Client: The target is a carboxymuconolactone decarboxylase family protein from an unclassified Bordetella.

Target sequence: MNRGNSQPVLEAMRSEFPFLADATEAYALGDVWGRTVLDDRTRQIAAVAAFAAMGETGMMSVHAGYALNIGVPAEELKEAIYLVTVTSGFPPAIAASQALSKVIAQHAVTPGGKQK

Starting antibody Fv, numbered sequentially along each chain: VH: QVQLQQSDAELVKPGASVKISCKASGYDFTDFAMHWAKQKPEQGLEWIGYISPALDSTKYNEKFKGKATLTADKSSSTAYMQLNSLTSEDSAVYFCKRSGEPHWGQGTTLTVSS VL: DIQMTQSPASLSVSVGETVTITCRASENIGLALAWYQQKQGKSPQLLVYAADDLVDGVPSRFSGSGSGTQYSLKINSLQSEDFGSYYCQHTESNPWTFGGGTRLEIK

Predicted structure:
Amino acid sequence: MNRGNSQPVLEAMRSEFPFLADATEAYALGDVWGRTVLDDRTRQIAAVAAFAAMGETGMMSVHAGYALNIGVPAEELKEAIYLVTVTSGFPPAIAASQALSKVIAQHAVTPGGKQK
Amino acid sequence: QVQLQQSDAELVKPGASVKISCKASGYDFTDFAMHWAKQKPEQGLEWIGYISPALDSTKYNEKFKGKATLTADKSSSTAYMQLNSLTSEDSAVYFCKRSGEPHWGQGTTLTVSS
Amino acid sequence: DIQMTQSPASLSVSVGETVTITCRASENIGLALAWYQQKQGKSPQLLVYAADDLVDGVPSRFSGSGSGTQYSLKINSLQSEDFGSYYCQHTESNPWTFGGGTRLEIK
């Protein structure tokens, strides 16, 4: 999915924790995200739901951005957040909804990974 | 740098079809969907739809279903929009636009004239 | 479909004046609103996203505001390079619709 320097969490830690950034890229981005049994759409929606349920709105937002970039409709990401109310309750679903609203607004018209 | 280069202006007769191209460079073509928009002179913009090269899927504004067909060629990093059964109402400038950061093509002017 | 009603359709103003352009959405679109500037013969350029966030490099005399269904773009101390057309767009749901546009002319 993402193969460049558009992963902001990784870039923030690269200077101080170069090994961890490299290991994250190799394992998570290379080995896990490179599997093909799930298509890219299904994988990103599943990741959004999983991070939303954990209350990890930062990582949820990264994957929501990836999903929007490849053309997953915002409506489908909202539906994933609705499921979190059943699996985890309203507090994490509310936090996820607030974060997702910002991602949708930013990604429709703002940078997803371009550099100067 | 990201660039979207559209094909040249077209002058066509009513009833014909036309295929407008949008060649992408400066990024991984499969990382972003490609949107298309129509702008008639002195009027606002209309969103036509998008194609996802990664998902091999399209979404259309219902108004343009049947009029527009979106395709992409991953090997050439080029998106295409075919417009069918042209009428004078299809005369407009058409833009491609990448998802995410707003990179726009330069526009392709289509003139449908008898 | 969500309709965007933009006003005014045109406006003739002098350099140095303050201009406000408005858009009203037919449904709640939250912060999913952008503003574009388009010079004649050019593609649209994004000025504001998420209702009130300025794109880097856009002069601070531009500001966006609003939420829900009512939105405004304000240009303080208009400069000669600000003439052209302005459009709002919502990105809440398919189809993404635009306002009808505002043609800003220098008096």

Consultant: All structures here are computed, as is every verdict on whether a mutation strengthens, weakens or maintains binding; nothing is measured.

Client: What does light A34T do?

Consultant: It is expected to enhance affinity, and it becomes the template. In CDR-L1, alanine grazes target V109, whereas threonine grazes target A108. The binder shifts, bringing light A50 against target A105 but losing contacts that include the backbone hydrogen bond from heavy G100 to target H107. The mutated residue's own faint contact does little to explain the gain.

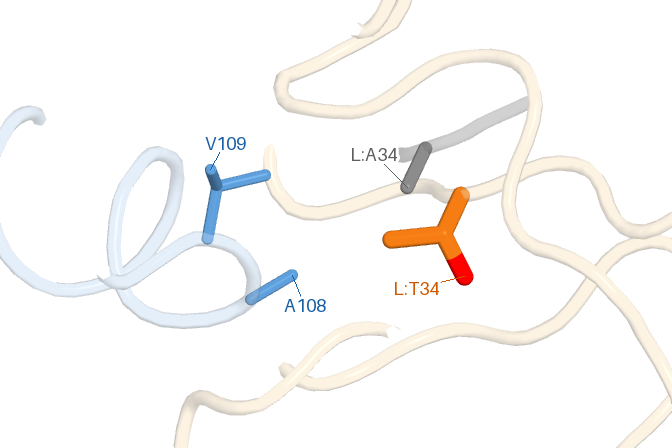
Light A34T near target A108 and V109, with the old side chain gray, the new one orange and target residues blue. In every panel, a dashed line is a polar contact in that particular model; the discussion ignores those that don't recur across predictions.

Client: And heavy S99F?

Consultant: That is expected to enhance affinity greatly, so it is carried forward. The CDR-H3 serine rests only against target N69, while phenylalanine also reaches L68, H107 and A108. Heavy K97 and G100 gain hydrogen bonds to the backbone of target A108. The large hydrophobic side chain probably fills space between two target helices that serine leaves empty.

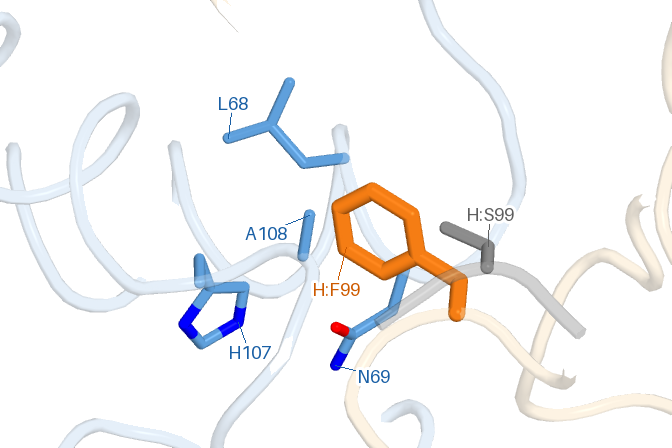
Heavy S99F among target L68, N69, H107 and A108.

Client: What about heavy Y50D + light A32Y + light Y49R?

Consultant: This variant is expected to reduce affinity sharply, and the template stays. Heavy Y50 lies against target G71 and hydrogen-bonds to its backbone; aspartate does neither. Light R49 bonds to the backbone of target Q106 but gives up the tyrosine's contacts with V109 and T110. Light Y32 meets target I104 and A108, where alanine met A105. The pose moves, breaking the hydrogen bonds to target A108 and the salt bridge from light E92 to target K78. Losing the original tyrosines' broad surfaces may be costly, but no mutation is isolated.

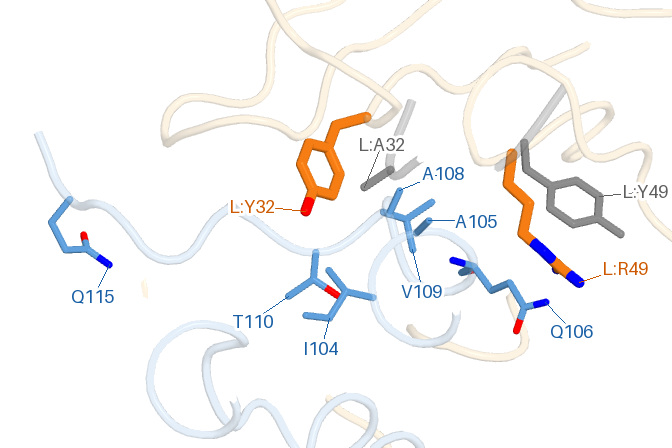
Light Y49R and light A32Y with target I104, A105, Q106, A108, V109 and T110.

Client: How does heavy P102G + light D53L + light D56P fare?

Consultant: A large reduction in affinity is expected, so it is dropped. In the template, heavy P102 only brushes target V109, light D53 brushes target K116, and light D56 has no consistent partner. The variant cannot be placed reliably, so contacts offer no explanation. Removing one proline and adding another might disturb the loops' shapes.

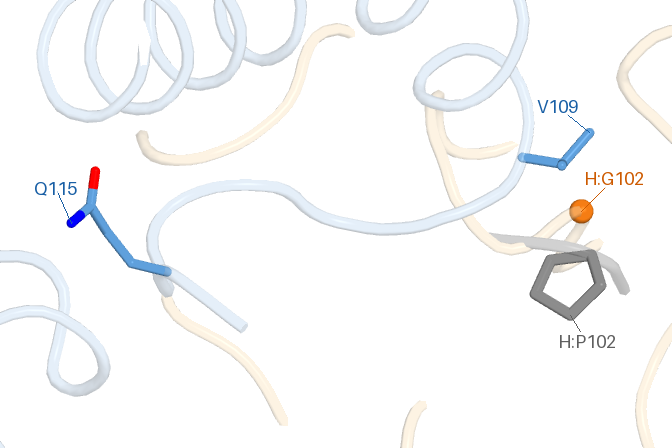
Heavy P102G near target V109 and Q115.

Client: What happens with heavy F32Y + light L31I + light T34Y?

Consultant: Together they are expected to reduce affinity substantially, and none is kept here. Heavy Y32 retains target N69 and adds a hydrogen bond to the backbone of G112. Light I31 sits more closely against target A105, and light Y34 presses on target A108, where threonine skimmed V109. However, the binder shifts, and both heavy K97 and light T91 lose target A108. Tyrosine may be too bulky at light 34, though the combination leaves that uncertain.

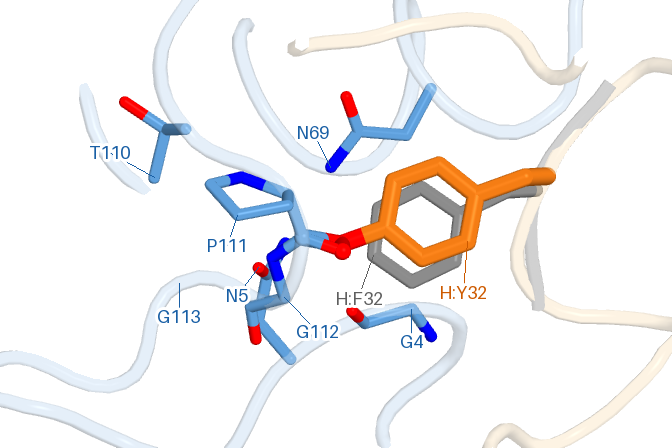
Heavy F32Y with target N69, T110, P111 and G112.

Client: And heavy F32Y + heavy A54R + heavy G100N?

Consultant: This set is expected to enhance affinity and becomes the new template. Heavy Y32 contacts target N69 as phenylalanine did. In CDR-H2, heavy R54 keeps alanine's contact with target I70 and adds a salt bridge to D40. Heavy N100 preserves glycine's backbone bond to target A108, adds hydrogen bonds to H107 and the backbone of T110, and touches P111. An amide suits this exposed backbone because it can both donate and accept hydrogen bonds, but the credit belongs to the set.

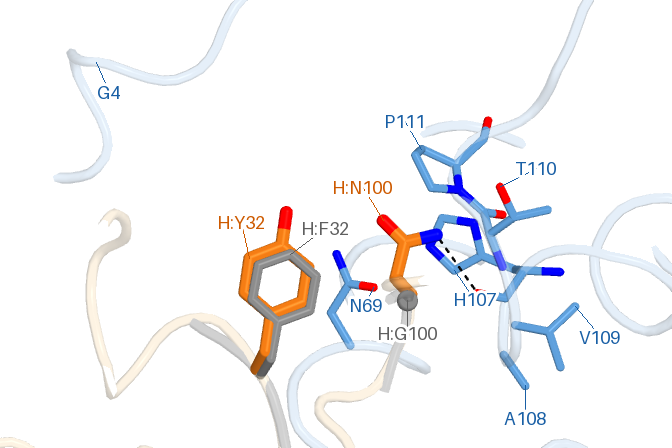
Heavy G100N and heavy F32Y with target N69, H107, A108, T110 and P111.

Client: What does light S93T change?

Consultant: Affinity is expected to hold steady, so the template stands. Serine and threonine both just skim target E75 from CDR-L3, and the added methyl finds no new partner.

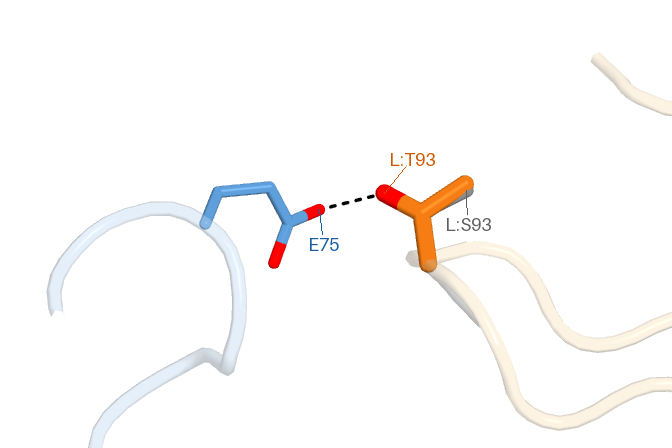
Light S93T beside target E75.

Client: How about light E92W?

Consultant: It is expected to preserve affinity and is not adopted. Glutamate forms a salt bridge with target K78, while tryptophan lies against K78, S101 and I104. Elsewhere, light D53 gains a salt bridge to target K116. The new contacts may roughly repay the lost charge pair.

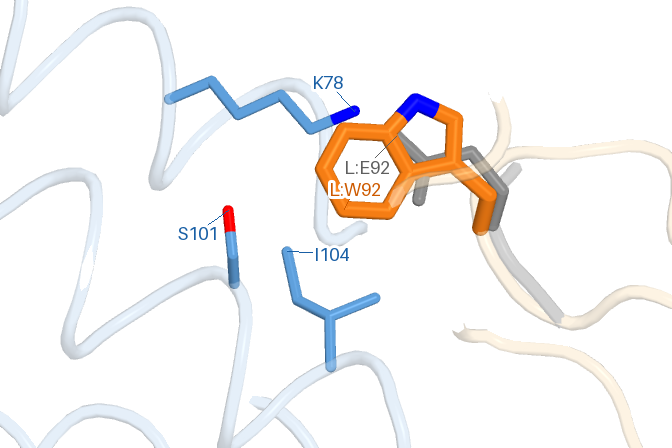
Light E92W with target K78, S101 and I104.

Client: What comes of heavy D31G + heavy R54A + heavy F99M?

Consultant: Little change in affinity is expected, and the template is retained. Heavy 31 is marginal to target N69 and I70 with either residue. Heavy A54 keeps target I70 but loses the D40 salt bridge, while heavy M99 keeps target L68, N69 and A108 but loses H107. Unless the mutations offset one another, neither lost contact is essential.

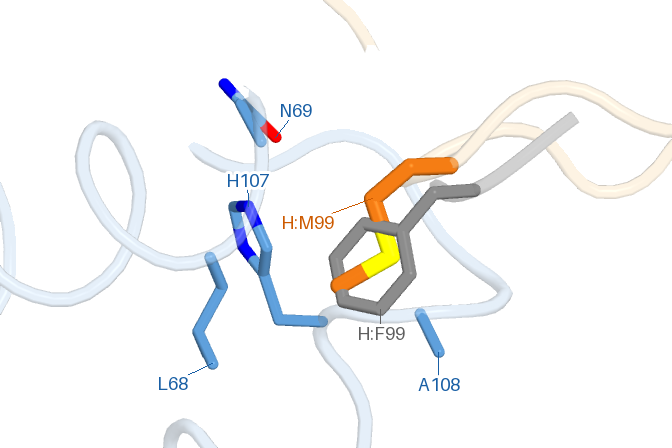
Heavy F99M among target L68, N69, H107 and A108.

Client: And heavy E101S?

Consultant: That is expected to leave affinity about the same, so glutamate stays. Both residues make only glancing contact with target A108, V109 and T110, and serine also grazes P111. The charge seems to contribute little in this template.

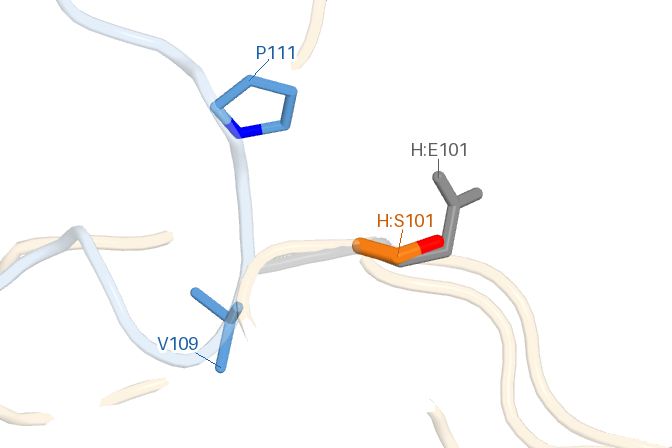
Heavy E101S near target V109 and P111.

Client: What if light T34A restores the starting residue?

Consultant: Affinity is expected to be essentially unchanged, and threonine remains. Its contact with target V109 weakens with alanine, while heavy P102 gains contact with target T110. Threonine's earlier advantage apparently depends on the surrounding residues.

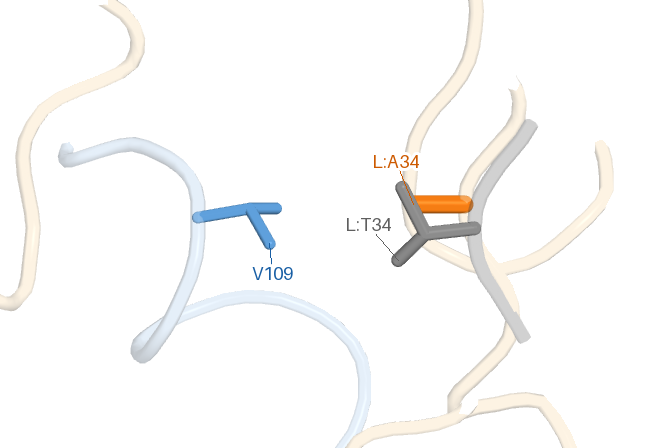
Light T34A beside target V109.

Client: What about heavy A33H + heavy S52G + heavy N100V?

Consultant: These are expected to reduce affinity severely and are discarded. In the template, heavy A33 and S52 hydrogen-bond to the backbone of target N69 and I70 respectively, and heavy N100 bonds to target H107, A108 and T110. No dependable pose emerges for the variant. Histidine could crowd the close backbone approach, and glycine and valine lack hydrogen-bonding side chains, but these explanations are inferences.

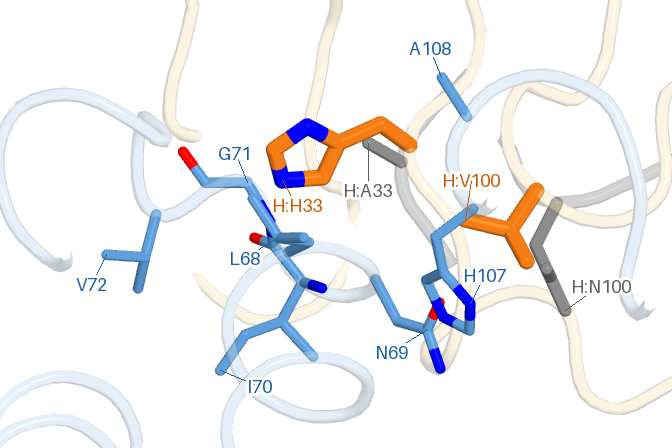
Heavy N100V and heavy A33H laid onto the template's pose, with target L68, N69, I70, G71, H107 and A108.

Client: How does light V55L do?

Consultant: No appreciable change in affinity is expected, so valine stays. It has no stable target contact from CDR-L2, and the longer leucine only just reaches target T110 and Q115.

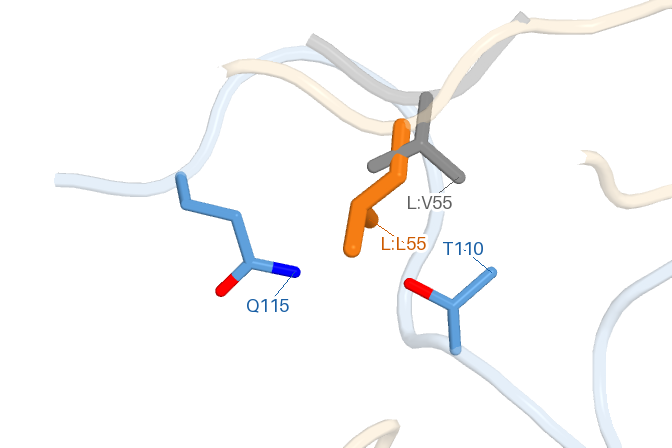
Light V55L near target T110 and Q115.

Client: And heavy F99I?

Consultant: It is expected to maintain affinity, leaving the template as it is. Isoleucine keeps target L68, N69 and A108 and loses H107. This suggests that hydrophobic bulk matters more here than an aromatic ring.

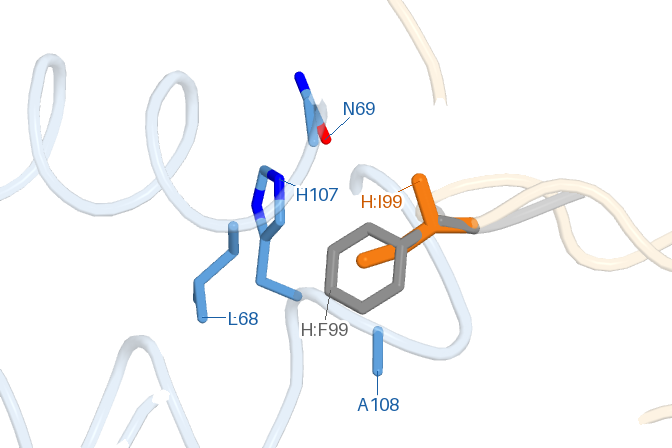
Heavy F99I among target L68, N69, H107 and A108.

Client: What does heavy S52A + heavy F99Y + light D53Y give?

Consultant: Affinity is expected to stay level, and the variant is not taken up. Heavy A52 loses serine's hydrogen bond to target I70, while heavy Y99 meets the same residues as phenylalanine. Light Y53 reaches target Q115, where aspartate had no regular partner. The lost bond may be dispensable or compensated.

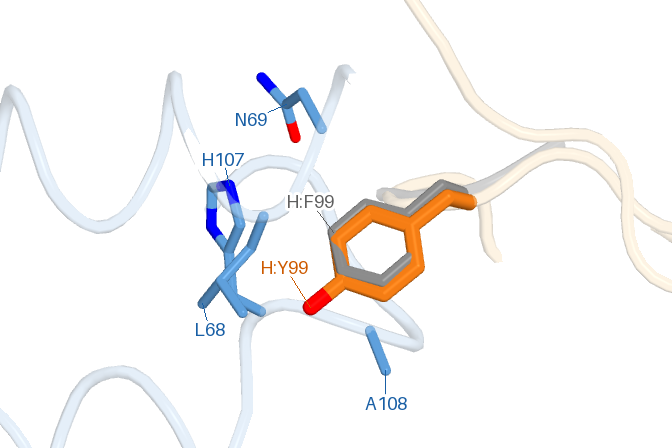
Heavy F99Y among target L68, N69, H107 and A108.

Client: Which design is best overall?

Consultant: The template carrying light A34T + heavy S99F + heavy F32Y + heavy A54R + heavy G100N. It has a confidently modelled interface and is expected to enhance affinity greatly over the start.

Its sequence: VH: QVQLQQSDAELVKPGASVKISCKASGYDFTDYAMHWAKQKPEQGLEWIGYISPRLDSTKYNEKFKGKATLTADKSSSTAYMQLNSLTSEDSAVYFCKRFNEPHWGQGTTLTVSS VL: DIQMTQSPASLSVSVGETVTITCRASENIGLALTWYQQKQGKSPQLLVYAADDLVDGVPSRFSGSGSGTQYSLKINSLQSEDFGSYYCQHTESNPWTFGGGTRLEIK

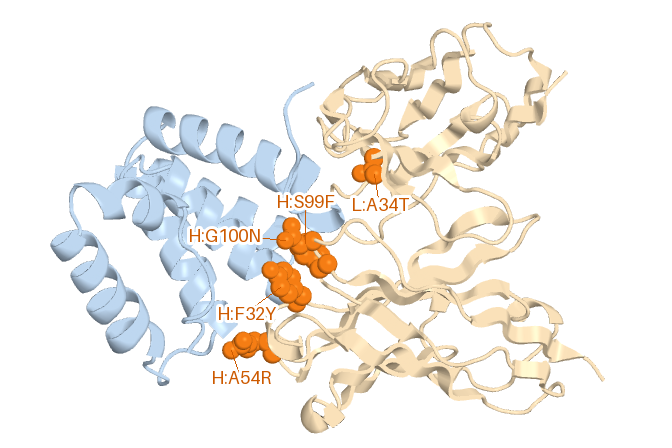
The final complex, with the target pale blue, the binder pale orange and side chains that differ from the start as orange spheres.

Client: So what does this target want from a binder?

Consultant: The predictions favor gripping two target stretches, L68 to G71 and A105 to P111. The clearest preference is a sizeable hydrophobic residue at heavy 99 to span them: phenylalanine or isoleucine, with methionine and tyrosine tolerated in combinations.

Around it, they favor hydrogen bonds to the target's backbone, from a small heavy A33, an aromatic heavy Y50, and polar heavy K97 and N100. Light L46, Y49, T91 and W96 cover the target from Q106 to T110. Light 34 does well with threonine or alanine, and light 92 accepts glutamate or tryptophan. The heavy R54 salt bridge looks optional, and the conservative changes at light 55 and 93 bring little, as does serine at heavy 101.

They disfavor the combinations that replace heavy Y50 and light Y49, put bulk at light 34, enlarge heavy 33 while removing the heavy 100 amide, or alter prolines at heavy 102 and light 56. Each warning comes from several mutations made together, so no single one can be blamed.